User: How can an antibody Fv grip a surface where charged side chains crowd around hydrophobic patches? The target is small ribosomal subunit protein bS6, from the Patescibacteria group.

Target sequence: MAKHGFYAKIKVTFMQYELVLVVKVGSDIAKASEAVKDLLEKTGYSIAVNEDWGKKKLAYPLKKQTEGHYLYFTIAGTVNPNLLHTKFKQDESILRMLVVRKEEEQNNNQIVK

Starting binder: VH: EVQLVQSGAEVKKPGASVKVSCKASGYDIGAYATYWVRQAPGQGLEWIGEIFKYFGILNFNEKFKSRATLTVDTSTSTAYLELSSLRSEDTAVYYCARIGEHNYWGQGTLVTVSS VL: DIQMTQSPSSLSASVGDRVTITCKASQNDDIIIAWFQQKPGKAPKGLIRSAVILYSGVPSRFSGSGSGTDFTLTISSLQPEDFATYYCQQRYLDEVTFGQGTKVEIK

Expert: It must cover the patches while giving nearby charges suitable partners. All structures and effects here come from computation, not experiment. Numbering is sequential along each chain. HC and LC mark the binder's heavy and light chains; other residues are the target's. The baseline is the best design so far.

User: Does F to V at HC position 55 favour binding or disfavour it?

Expert: The prediction strongly disfavours it. HC F55, in CDR-H2, rests against helical residues A35, V36, L39 and F88. Valine is probably too short to span this hydrophobic patch, and the design has no reliable placement.

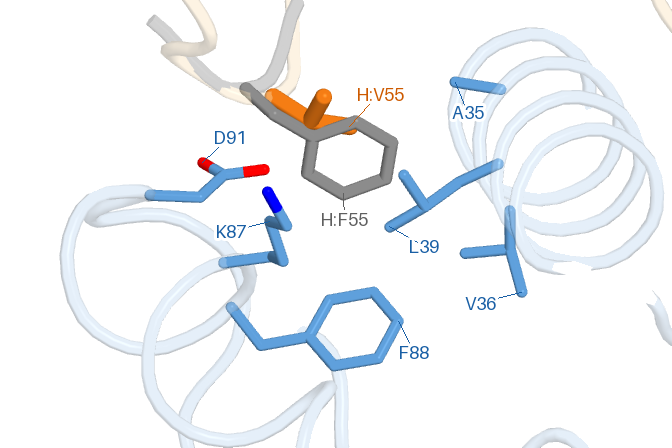
F to V at HC position 55, overlaid on the baseline pose near target A35, V36, L39 and F88, with old side chain gray, new orange and target blue. The close-ups each come from a single predicted structure, whose polar contacts are dashed; a bond that most other predictions lack is treated as absent in the text.

User: With only F to I at HC position 52, would binding remain the same?

Expert: No, predicted binding drops sharply. HC F52, also in CDR-H2, lies across A35, D38 and L39. With isoleucine the docking is uncertain, suggesting that hydrophobicity cannot substitute for a flat ring.

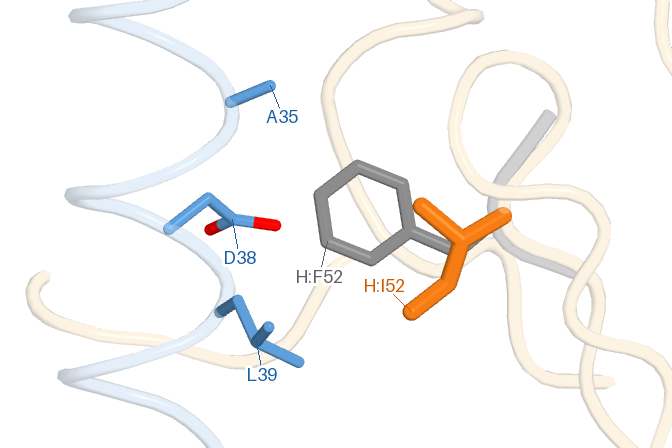
F to I at HC position 52, overlaid on the baseline pose beside target A35, D38 and L39.

User: Do F to L at HC position 55 and D to E at LC position 94 make the binder stickier?

Expert: No, far less sticky in the model, with no dependable pose. Leucine may fill the hydrophobic patch poorly, or longer glutamate may upset the salt bridge from CDR-L3 to K87.

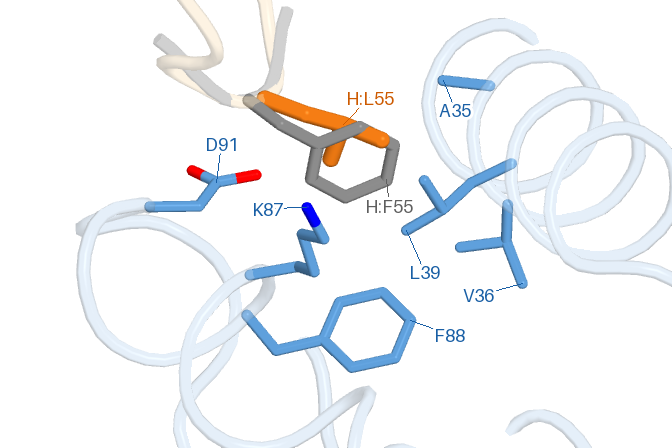
F to L at HC position 55, overlaid on the baseline pose near target V36, L39 and F88.

User: Is I to Q at both HC position 99 and LC position 32 harmful or helpful?

Expert: Very harmful, as computed. HC I99 in CDR-H3 makes a backbone hydrogen bond to K42, while LC I32 in CDR-L1 touches T43 and V79. No convincing complex emerges. Burying a polar amide could be costly at either position.

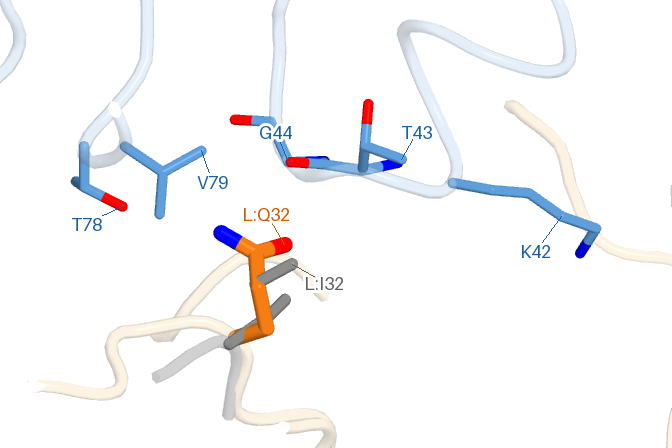
I to Q at LC position 32, overlaid on the baseline pose near target T43 and V79.

User: Does Y to H at HC position 32 favour binding?

Expert: The prediction favours it, making this design the baseline. The CDR-H1 tyrosine only leans on D38. Histidine touches and hydrogen-bonds to both E34 and D38, its ring nitrogens apparently suiting these acids a helical turn apart. HC A31 also gains contact with E34, and HC E101 with E41.

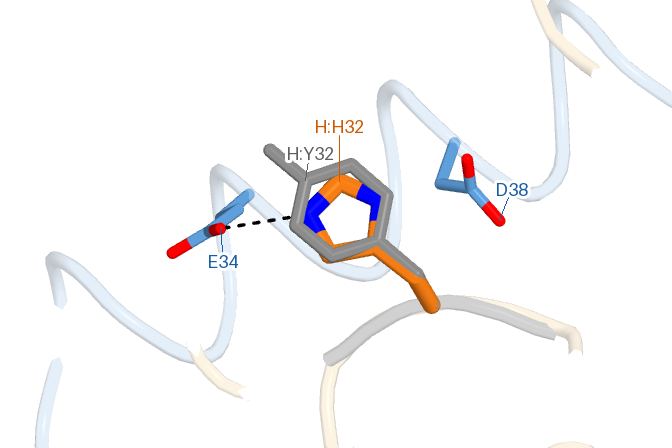
Y to H at HC position 32, beside target E34 and D38.

User: With just F to W at HC position 52, would binding stay the same?

Expert: No, it is expected to fall steeply. Phenylalanine now contacts K42 as well as A35, D38 and L39. Tryptophan leaves the binding mode unresolved, perhaps because its double ring is too bulky.

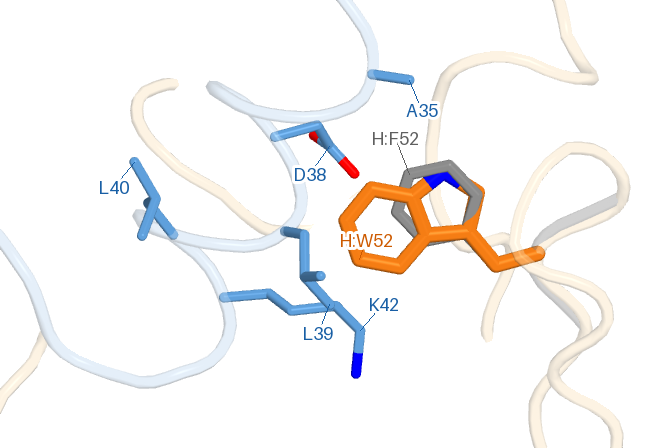
F to W at HC position 52, overlaid on the baseline pose near target A35, D38, L39 and K42.

User: Do D to K at HC position 28 and H to N at HC position 32 make it stickier?

Expert: No, much less sticky by prediction, with no trustworthy placement. In CDR-H1, HC D28 forms a salt bridge with K31, which lysine could repel. Asparagine may also fail to span E34 and D38. Their effects cannot be separated.

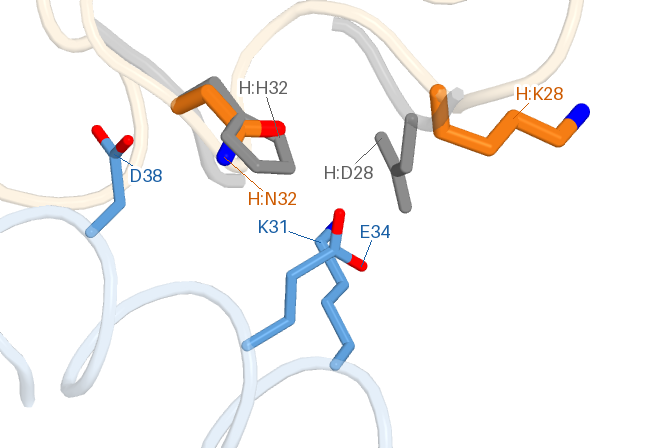
D to K at HC position 28 and H to N at HC position 32, with target K31, E34 and D38.

User: Are F to Y at HC position 52 and G to S at HC position 100 harmful or helpful?

Expert: Together, very harmful in the model. Tyrosine keeps the ring's contacts and hydrogen-bonds to the A35 backbone. In CDR-H3, where glycine grazes E41, serine touches it and hydrogen-bonds to D38. These gains don't explain the loss, though burying a hydroxyl may cost more than its bond repays.

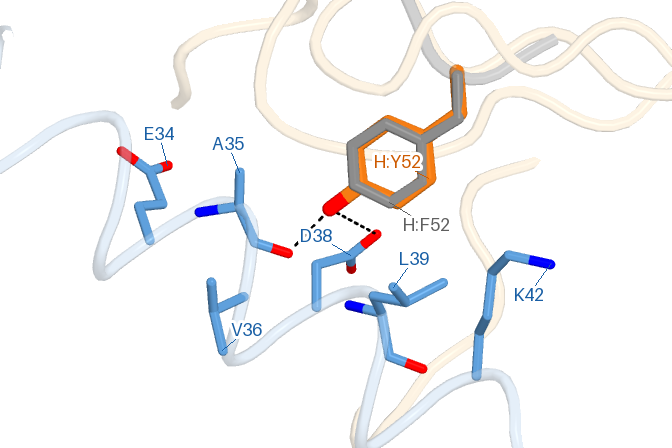
F to Y at HC position 52, near target A35, D38, L39 and K42.

User: Do F to Y at HC position 55 and N to Q at HC position 59 favour binding?

Expert: They heavily disfavour predicted binding. Tyrosine retains the hydrophobic contacts and adds a hydrogen bond to the V36 backbone. Glutamine loses asparagine's faint contact with K87, and HC A31 loses K31. Possibly the patch tolerates a hydroxyl poorly, but neither swap is isolated.

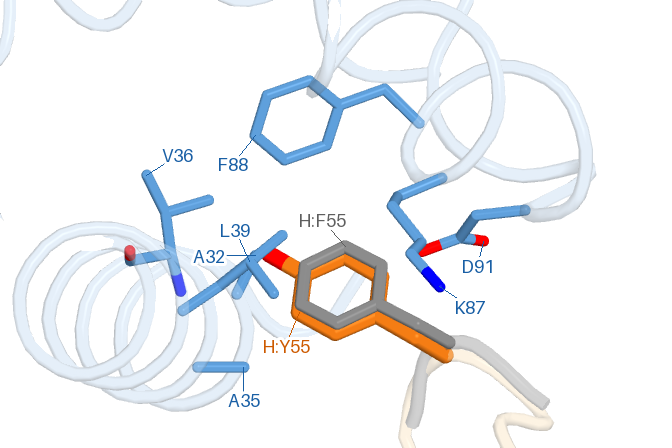
F to Y at HC position 55, near target A35, V36, L39 and F88.

User: With A to I at HC position 31 and E to K at HC position 101, would binding remain the same?

Expert: Yes, about the same as computed, so the baseline stands. Isoleucine touches K31, E34 and A35, as alanine does. Lysine, in CDR-H3, keeps contact with E41 and removes a like-charge pairing. The contacts don't reveal why no gain follows.

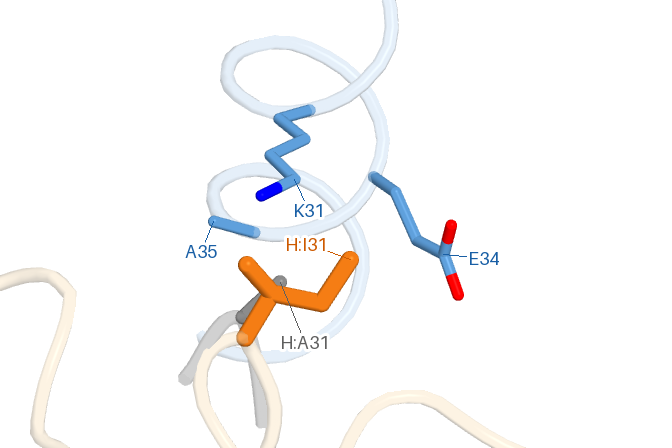
A to I at HC position 31, beside target K31, E34 and A35.

User: Do A to L at HC position 31 and G to S at HC position 100 make it stickier?

Expert: Yes, predicted to be stickier, and both swaps join the baseline. Leucine meets alanine's partners, perhaps covering them more fully. Serine hydrogen-bonds to D38 and nestles against E41 and K42. Either could drive the gain, but serine's presence here suggests tyrosine is the liability in its earlier pairing.

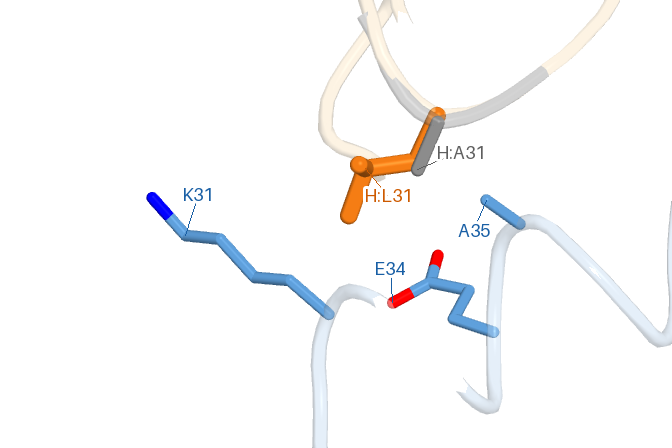
A to L at HC position 31, beside target K31, E34 and A35.

User: Are H to S at HC position 32 and I to V at HC position 99 harmful or helpful?

Expert: Severely harmful, by prediction. The new serine bonds to D38 but loses E34, while valine, like isoleucine, only brushes K42. HC R98 gains a salt bridge to D38, yet HC S100 loses its bond there. Disruption of this polar network seems the likeliest cause.

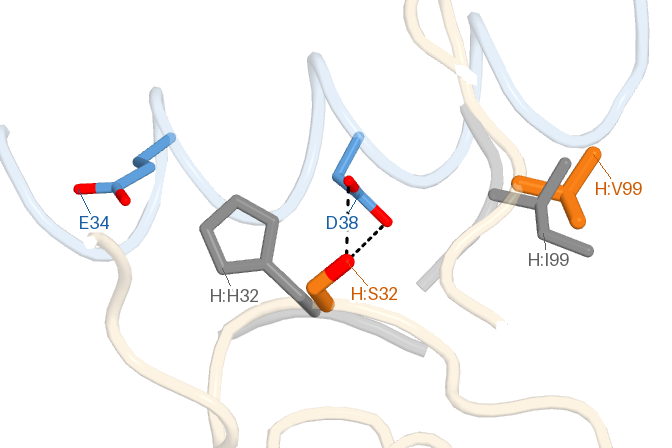
H to S at HC position 32 and I to V at HC position 99, with target E34 and D38.

User: Does I to L at HC position 57 favour binding or disfavour it?

Expert: Neither, the model suggests, so the baseline is unchanged. Both isomers lie against K87 from CDR-H2, and its flexible side chain probably accommodates either shape.

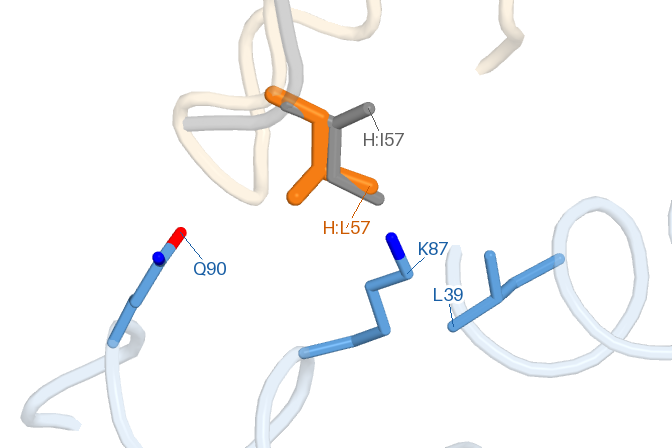
I to L at HC position 57, near target K87.

User: With E to K at HC position 101 and N to S at HC position 103, would binding stay the same?

Expert: No, predicted binding increases, and this becomes the baseline. Lysine again touches E41 without the charge conflict. Neither residue at HC position 103 makes lasting target contact, but LC I32 gains G44. Relieved repulsion is plausible, though lysine's earlier pairing is neutral, so it cannot take sole credit.

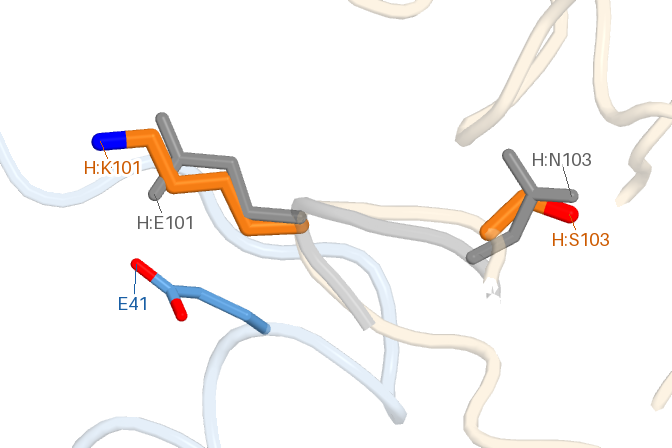
E to K at HC position 101 and N to S at HC position 103, with target E41.

User: Do A to S at HC position 33 and I to V at LC position 32 make it stickier?

Expert: No, about equally sticky in the model, so neither is kept. Serine preserves alanine's contact with K42 and its backbone bond to D38. Valine keeps G44 but loses T43, perhaps offset by a new bond from LC D30 to the N80 backbone.

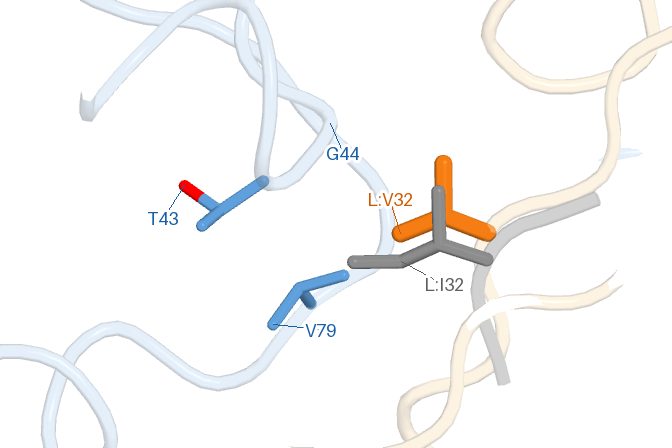
I to V at LC position 32, near target T43 and G44.

User: Which design is best overall, and what does this target want?

Expert: The best carries HC L31, H32, S100, K101 and S103, and is predicted to bind far better than the start.

Its sequence: VH: EVQLVQSGAEVKKPGASVKVSCKASGYDIGLHATYWVRQAPGQGLEWIGEIFKYFGILNFNEKFKSRATLTVDTSTSTAYLELSSLRSEDTAVYYCARISKHSYWGQGTLVTVSS VL: DIQMTQSPSSLSASVGDRVTITCKASQNDDIIIAWFQQKPGKAPKGLIRSAVILYSGVPSRFSGSGSGTDFTLTISSLQPEDFATYYCQQRYLDEVTFGQGTKVEIK

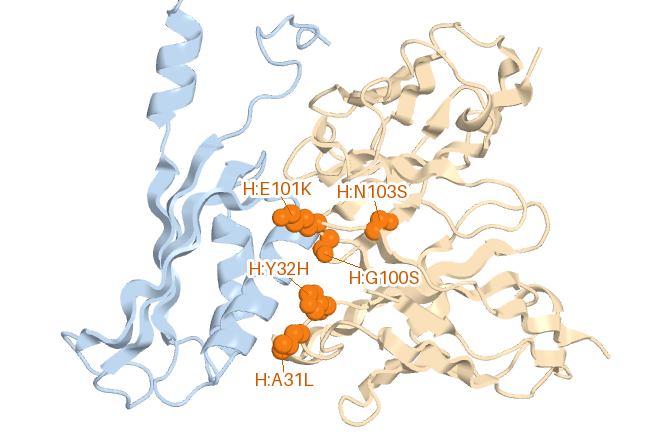
The whole final complex, target pale blue and binder pale orange, with changed side chains as orange spheres.

The predictions favour phenylalanine at HC positions 52 and 55, covering the patch around A35, V36, L39 and F88. Every design with an aliphatic, bulkier or hydroxyl-bearing replacement fares much worse, though some carry a second swap.

Beside that patch, they favour histidine at HC position 32 for E34 and D38. Leucine at HC position 31 and serine at 100 help as a pair, as do lysine at 101, facing E41, and serine at 103. The final model also has salt bridges from HC E50 to K42 and LC D94 to K87, with LC V52 and I53 against F14.

The predictions caution against designs that shrink HC H32, reverse HC D28's charge, or put glutamine at both HC position 99 and LC position 32. Extra hydrogen bonds alone do not guarantee better predicted binding.